# Reading the interface of a minibinder against a DUF4145 protein

The target is a DUF4145 domain-containing protein from Hyphomonadaceae.

Target sequence: MLAGSAVDAMLKAKGYTENSLYERINKAAEDSIITSDMAEWAHSVRLGSNRPRHADNYDPHVTAEQAAQACEFVKVLGQVLFELPSKIAAGKCAAEALDSDDD

Starting minibinder: SIEELKKAAEKALRDYRKYALDKKKARKAQKEFFRAIDKLYEIAVELIDENLFKFLDERLDEFFALTKEAREKRKAARQ

Co-folded model of the target and the binder:
């Protein structure tokens, strides 16, 4: 499952590299990097990536609706963990640099 | 409220543009902007509100543009 791999990669990029993905998601919530609601959503994406095969259907892919929901979560997680925090920090740095240049 | 914080961020950007050459007033506008942005970000995460994420992203783009304009105006004024 591509969405589950994306969640794993993003948590690894934030320094959550030890233990299972299950434990990494929980640790991120304990550390307040994500909310408890986001952790529940992340576990739903994780469990979808481990979908068991059935005798009548060996296709490992999720439904289009499930895939869309997982992609939306990955987008939101990326915004929360990386894009907006980095942009806010960069804006504050640009403000400080402008004040310094004003000498 | 969310709408009050949005209005505060937008007003801070108008002040920031207006006072590009006034160091004291520009610094005040910067502080007001990031106070509103930080609070809106916290709300956006709690609600998982993609429209609010878009609002934040767009306002930050405006802030970067105004910072660049202020830097250029201040360099020109020193010459």
């Amino acid at each position: 499952m591509l969405a589950g791999s994306a969640v794993d990669a993003m948590l690894k990029a934030k320094g959550y590299t030890e233990n299972s993905l299950y434990e990494r998601i929980n640790k991120a919530a304990e550390d307040s990097i994500i909310t408890s609601d986001m952790a529940e959503w992340a576990h739903s994406v994780r469990l979808g990536s481990n979908r068991p095969r059935h005798a009548d259907n060996y296709d490992p892919h999720v439904t289009a609706e499930q895939a869309a929901q997982a992609c939306e979560f990955v987008k939101v997680l990326g915004q929360v963990l990386f894009e907006l925090p980095s942009k806010i920090a960069a804006g504050k740095c640009a403000a400080e640099a402008l004040d310094s240049d004003d000498d | 409220s969310i709408e009050e914080l949005k209005k505060a961020a937008e007003k801070a950007l108008r002040d920031y543009r207006k006072y590009a050459l006034d160091k004291k007033k520009a610094r005040k506008a910067q502080k007001e902007f990031f106070r509103a942005i930080d609070k809106l970000y916290e709300i956006a995460v709690e609600l998982i509100d993609e429209n609010l994420f878009k609002f934040l992203d767009e306002r930050l783009d405006e802030f970067f543009a105004l910072t660049k304009e202020a830097r250029e105006k201040r360099k020109a004024a020193r010459q």

All structures and outcomes here are computed predictions, untested by experiment.

## 1. D38W and E50R

Against the starting design, our template, D38W with E50R is predicted to leave binding about unchanged. The binder's Asp38 forms a salt bridge with target Lys92, while its Glu50 sits near the like-charged target Glu72. Losing an attraction and relieving a repulsion might cancel, but the mutant has no reliable modelled pose to check. The template stays.

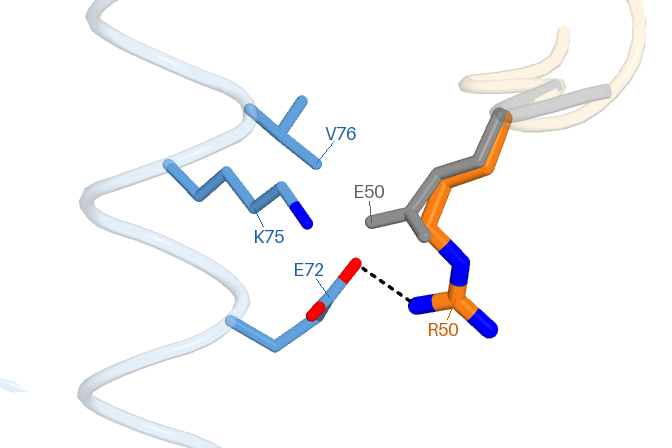
E50R near Glu72, Lys75 and Val76, with the old side chain gray, the new one orange and target residues blue. Throughout, dashed lines are the polar contacts of just the one model drawn; a bond that most other predictions lack is treated as absent in the text.

## 2. Q30F and F63K

The Q30F, F63K mutant should bind less avidly than the template. Binder Gln30 rests against target Ala95, and binder Phe63 covers Gly91 and Ala95. Such small residues leave a shallow surface that plausibly suits a ring better than a charged lysine. The mutant's placement is uncertain, however, and either edit could be responsible.

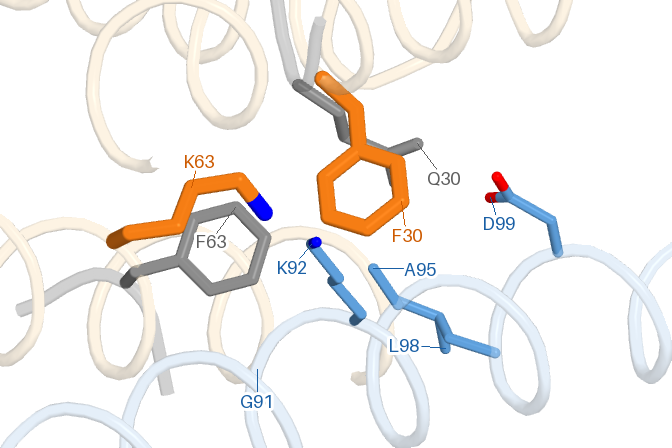
Q30F and F63K beside target Gly91, Lys92, Ala95 and Leu98.

## 3. D38Y

When D38Y is applied, binding is expected to weaken. Tyrosine cannot keep the binder's salt bridge to target Lys92, a likely cost, though no dependable pose emerges. Tryptophan here was tolerated alongside E50R, so the bridge may be helpful without being essential.

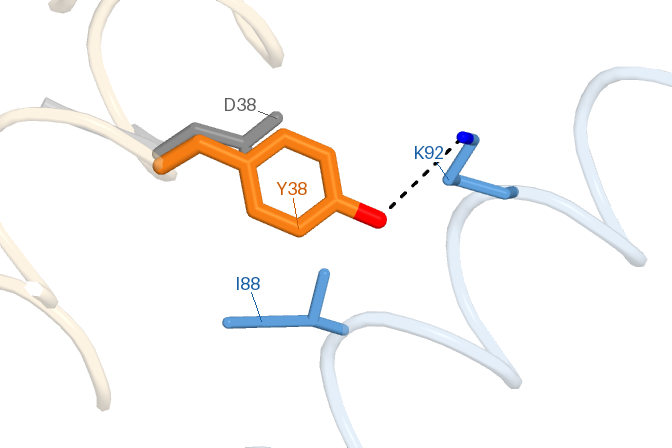
D38Y beside target Ile88 and Lys92.

## 4. Y41F, R74L and R78T

Binding after Y41F, R74L and R78T is predicted to be weaker. Binder Tyr41, on helix 2, hydrogen-bonds to the backbone of target Val80 and lies against Leu84, Pro85 and Ile88. Both arginines, on helix 3, pair with target Asp102. The mutant gives up all three polar links and cannot be placed reliably, so we cannot apportion the loss.

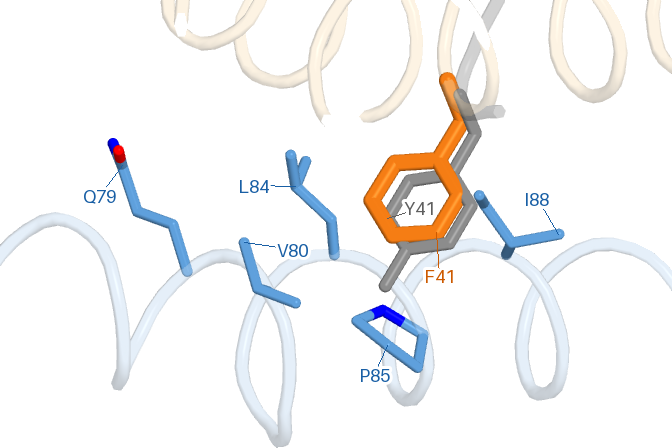
Y41F among target Val80, Leu84, Pro85 and Ile88.

## 5. V45R and D61Q

V45R with D61Q is a predicted improvement on the template. Binder Val45 touches target Val80; arginine keeps that contact and reaches a target loop, hydrogen-bonding to the backbone of Ser32 and Ile33. Meanwhile, binder Gln61 only grazes target Lys87, where aspartate made a salt bridge. The longer reach at 45 is the likelier source of the gain, though it is not tested alone. This mutant becomes the template.

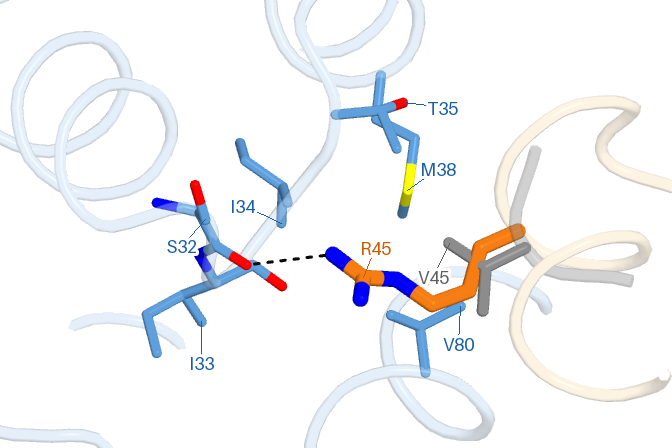
V45R with target Ser32, Ile33, Met38 and Val80.

## 6. E50R, F53W and L56A

The E50R, F53W, L56A mutant should bind far less avidly than the template. Binder Phe53 nestles among target Val76, Gln79, Val80 and Leu84, and binder Leu56 also meets Leu84. Tryptophan may crowd this patch while alanine leaves a gap. No trustworthy pose confirms this, but any benefit from placing arginine near target Glu72 fails to rescue the combination.

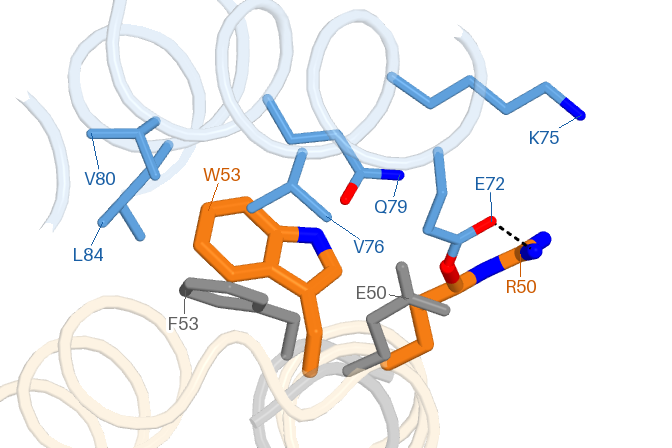
F53W and E50R near target Glu72, Val76, Val80 and Leu84.

## 7. R78F

When R78F is applied, predicted binding stays about the same. Near the binder's C-terminus, Arg78 pairs with target Asp102, which phenylalanine hardly reaches. Binder Arg74 also stops packing against Asp102. This peripheral salt bridge seems to be worth little, perhaps because water competes for exposed charges. We keep the template.

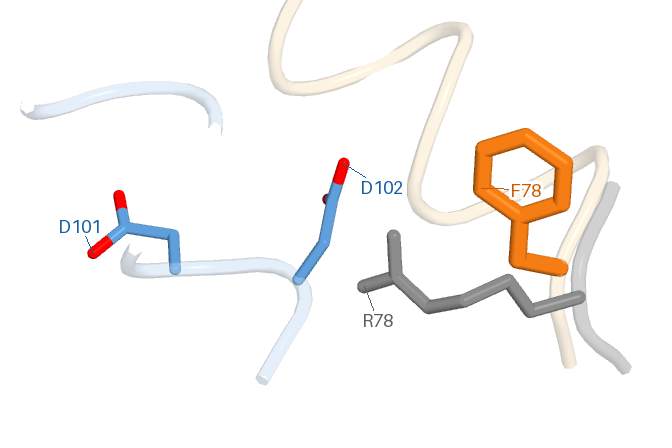
R78F near target Asp101 and Asp102.

## 8. Q30L and L60D

Binding after Q30L and L60D is predicted to be much weaker. Binder Gln30 contacts target Ala95, and binder Leu60 packs against Lys87 and Ile88. Aspartate might seem a good partner for lysine, but burying a charge beside isoleucine costs hydration energy. That is only an inference, since the pose is unresolved and Q30L may contribute.

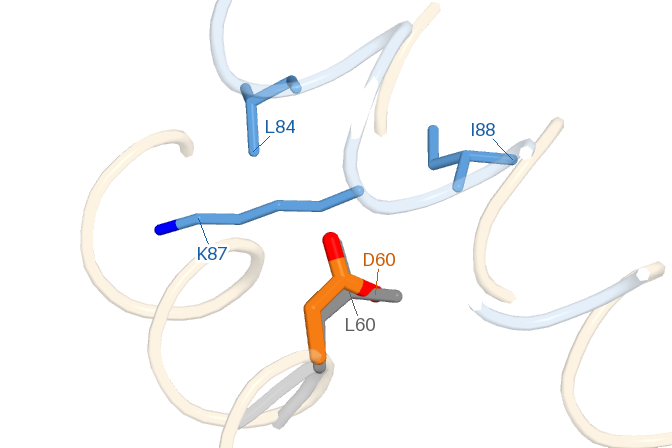
L60D, laid onto the template's pose, beside target Leu84, Lys87 and Ile88.

## 9. R45S, F53M and R78L

R45S with F53M and R78L is a predicted regression. Serine is probably too short to reach the target's Ser32 and Ile33, and methionine replaces the rigid ring against Val76, Val80 and Leu84 with a flexible chain. Since binder position 78 tolerated phenylalanine, suspicion falls on the other two edits, with no firm pose to decide between them.

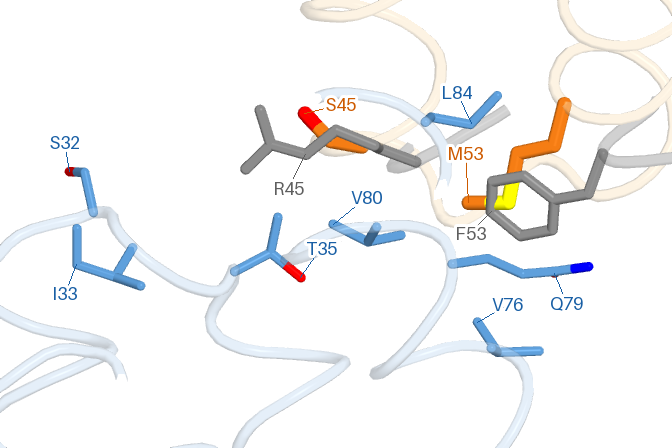
F53M and R45S with target Ser32, Ile33, Val76, Val80 and Leu84.

## 10. I48F and F64I

The I48F, F64I mutant should bind less avidly than the template. In the binder's loop, Ile48 touches target Met38 and Trp41; phenylalanine keeps Met38 and trades Trp41 for Phe73, Val76 and Val80. On helix 3, Phe64 spans target Lys87, Ala90 and Gly91, whereas isoleucine meets only Gly91. Lost coverage at 64 may outweigh the new loop contacts, or the larger loop residue may itself fit poorly.

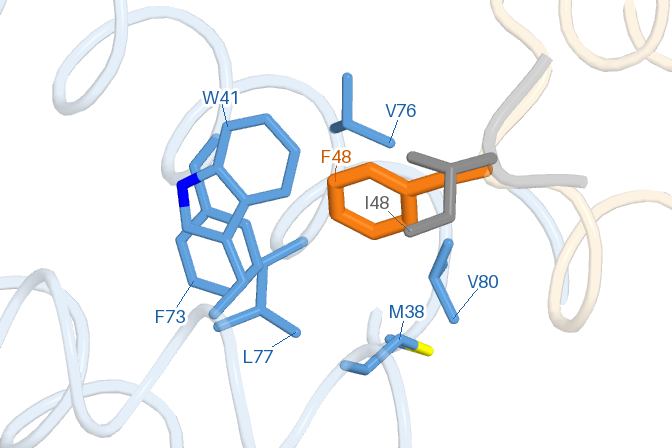
I48F among target Met38, Trp41, Phe73, Val76 and Val80.

## 11. Q30R, R45V and E50K

When Q30R, R45V and E50K are applied, binding is expected to weaken sharply. Valine at binder position 45 cannot make arginine's hydrogen bonds to the target loop. The other edits put positive charges where the template meets target Ala95 and Glu72. Lacking a credible pose, we cannot separate these effects, but reversing the charge at 50 again brings no net gain.

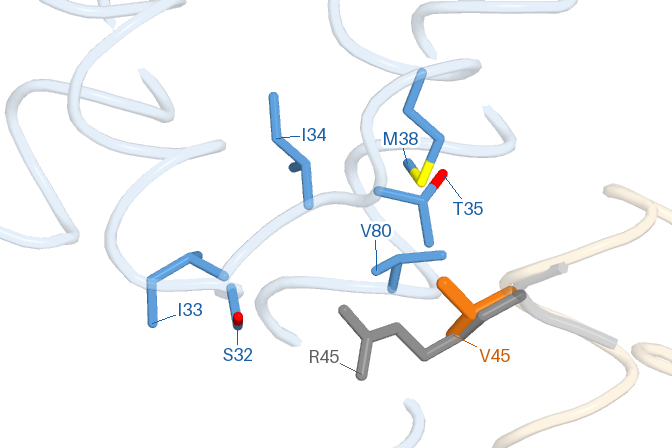
R45V, laid onto the template's pose, near target Ser32, Ile33 and Val80.

## 12. Y41F

Binding after Y41F alone is predicted to be much stronger. Binder residue 41 loses its hydrogen bond to the backbone of target Val80, but now packs against Val80 as well as Leu84, Pro85 and Ile88. In such nonpolar surroundings, the bond may not repay the cost of stripping water from a hydroxyl. The loss in mutant 4 therefore probably came from its other edits, although the template also differed. This mutant becomes the template.

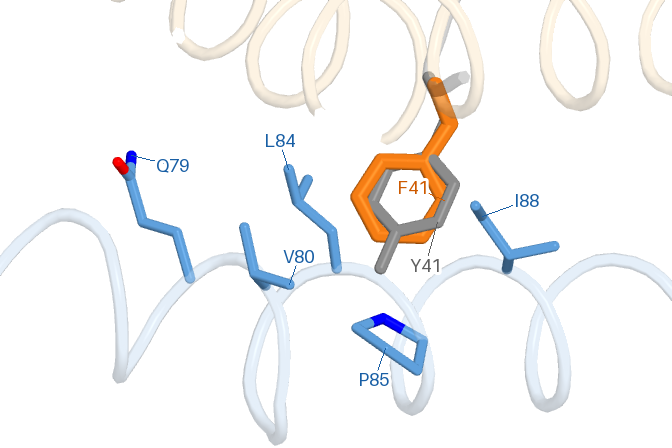
Y41F against target Val80, Leu84, Pro85 and Ile88.

## 13. F41Y and E46M

F41Y with E46M is a large predicted step back from the template. Binder Tyr41 regains its backbone hydrogen bond and gives up packing on target Val80. Binder residue 46 only brushes target Thr35, whether as glutamate or methionine. Salt bridges to target Asp99 and Asp103 also vanish. E46M may contribute, but the result mirrors the previous mutant and points to the hydroxyl.

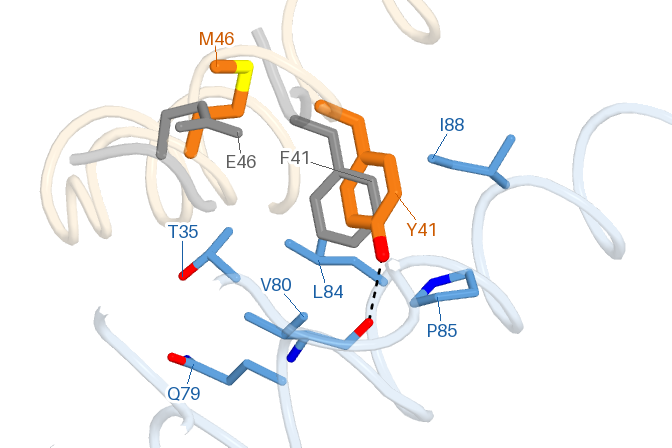
F41Y and E46M with target Thr35, Val80, Leu84, Pro85 and Ile88.

## 14. F41I

The F41I mutant should bind far less avidly than the template. Isoleucine is hydrophobic, but smaller and branched near the backbone, and it probably cannot span target Val80, Leu84, Pro85 and Ile88 as the binder's ring does. No convincing pose is found, yet this single edit suggests that shape matters here as well as hydrophobicity.

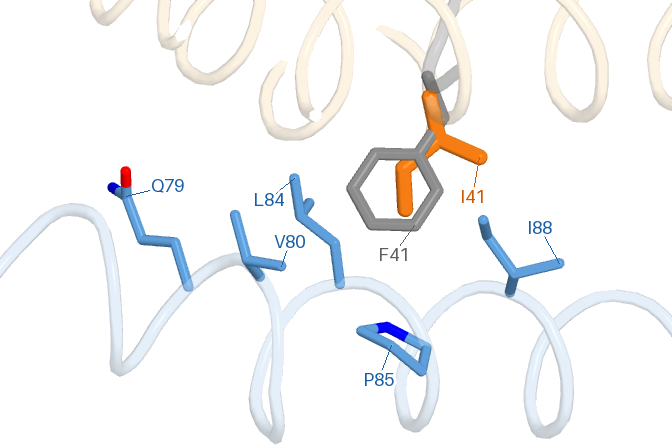
F41I near target Val80, Leu84, Pro85 and Ile88.

## 15. E46Q, D57S and T67N

When E46Q, D57S and T67N are applied, binding is expected to strengthen. Binder Thr67 scarcely meets the target, whereas asparagine packs against Ala94 and hydrogen-bonds to its backbone. Binder Ser57 replaces a salt bridge to target Lys87 with a hydrogen bond. Gln46 remains marginal but removes a negative charge near target Asp37. Elsewhere, binder Lys23 gains a backbone hydrogen bond to target Asp99, while Arg71 and Arg74 each lose a salt bridge. No edit can be credited alone, and all three enter the template.

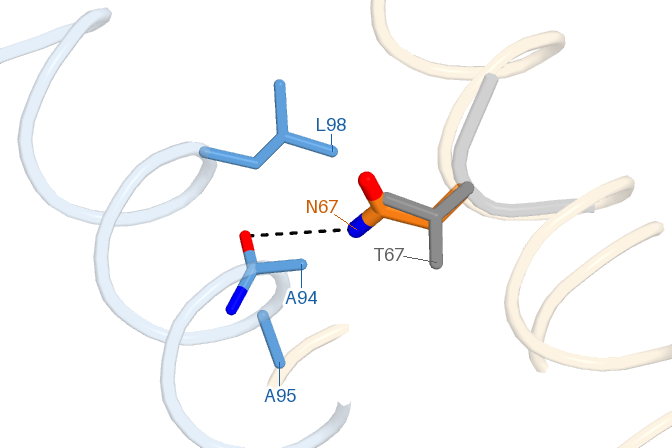
T67N beside target Ala94, Ala95 and Leu98.

## 16. Q30M, R45S and F64Y

Binding after Q30M, R45S and F64Y is predicted to be much weaker. Binder Met30 adds contact with target Leu98, and Tyr64 adds hydrogen bonds to the backbone of target Lys87 and Gly91. However, Ser45 loses the bonds to the target loop, and binder Lys23 and Asn67 lose their backbone bonds too. These losses may dominate, or the new hydroxyl may carry a cost of its own.

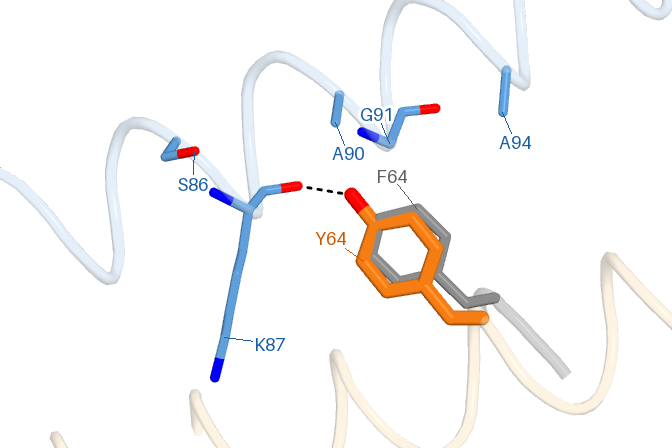
F64Y beside target Lys87, Ala90 and Gly91.

## 17. F34Q and N67Y

F34Q with N67Y is a large predicted regression. Binder Phe34 covers target Gly91 and Lys92, while glutamine touches only Lys92. Tyr67 still meets target Ala94 but lacks asparagine's hydrogen bond, and the salt bridge from binder Asp38 to Lys92 disappears. Glycine exposes the helix backbone to a flat ring, so uncovering it plausibly accounts for part of the loss.

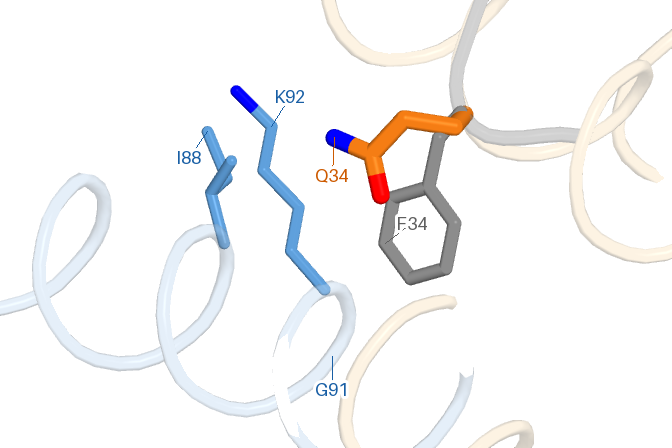
F34Q near target Ile88, Gly91 and Lys92.

## 18. K23M, L56H and N67A

The K23M, L56H, N67A mutant should bind far less avidly than the template. Methionine and alanine cannot reproduce the binder's side-chain hydrogen bonds to the backbone of target Asp99 and Ala94, and histidine brings polarity to the site facing target Leu84. Any of these could matter, as the mutant's position on the target is unclear.

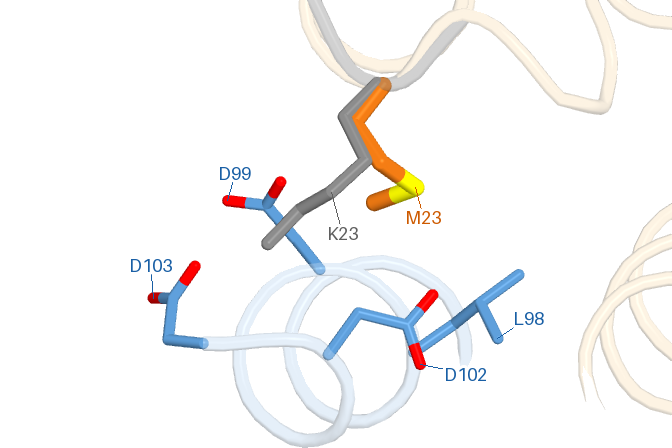
K23M, laid onto the template's pose, near target Asp99, Asp102 and Asp103.

## What the predictions favor

The best design is mutant 15, carrying Y41F, V45R, E46Q, D57S, D61Q and T67N. It has a confidently modelled interface and is predicted to bind far better than the starting design.

Final sequence: SIEELKKAAEKALRDYRKYALDKKKARKAQKEFFRAIDKLFEIARQLIDENLFKFLSERLQEFFALNKEAREKRKAARQ

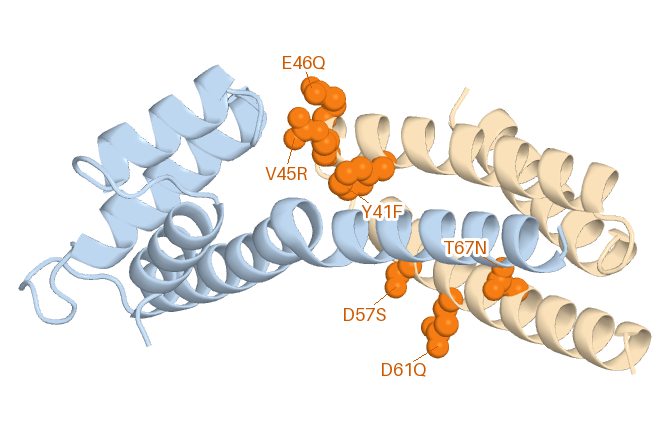
The final complex, with the target pale blue, the binder pale orange and side chains that differ from the start as orange spheres.

The predictions favor close nonpolar packing on the target's Val76, Val80, Leu84, Pro85 and Ile88. The clearest preference is for phenylalanine at binder position 41, ahead of tyrosine or isoleucine. Binder Ile37, Ile48, Phe53, Leu56 and Leu60 extend this core, while Phe34, Phe63 and Phe64 cover the shallow surface around target Gly91. Evidence for these supporting positions comes only from modelled contacts and combined edits.

Around the core, the favored design uses polar side chains that reach the target's backbone: Arg45 to Ser32 and Ile33, Asn67 to Ala94, and Lys23 to Asp99. Salt bridges vary in value. Asp38, facing target Lys92, appears worth keeping, whereas neutral residues serve at 57 and 61, and the charge at 78 seems dispensable.

The predictions argue against putting charged or polar groups into the nonpolar core, shrinking its aromatic rings, or shortening Arg45. They also caution against adding a hydroxyl merely to gain a hydrogen bond where a plain ring already fits.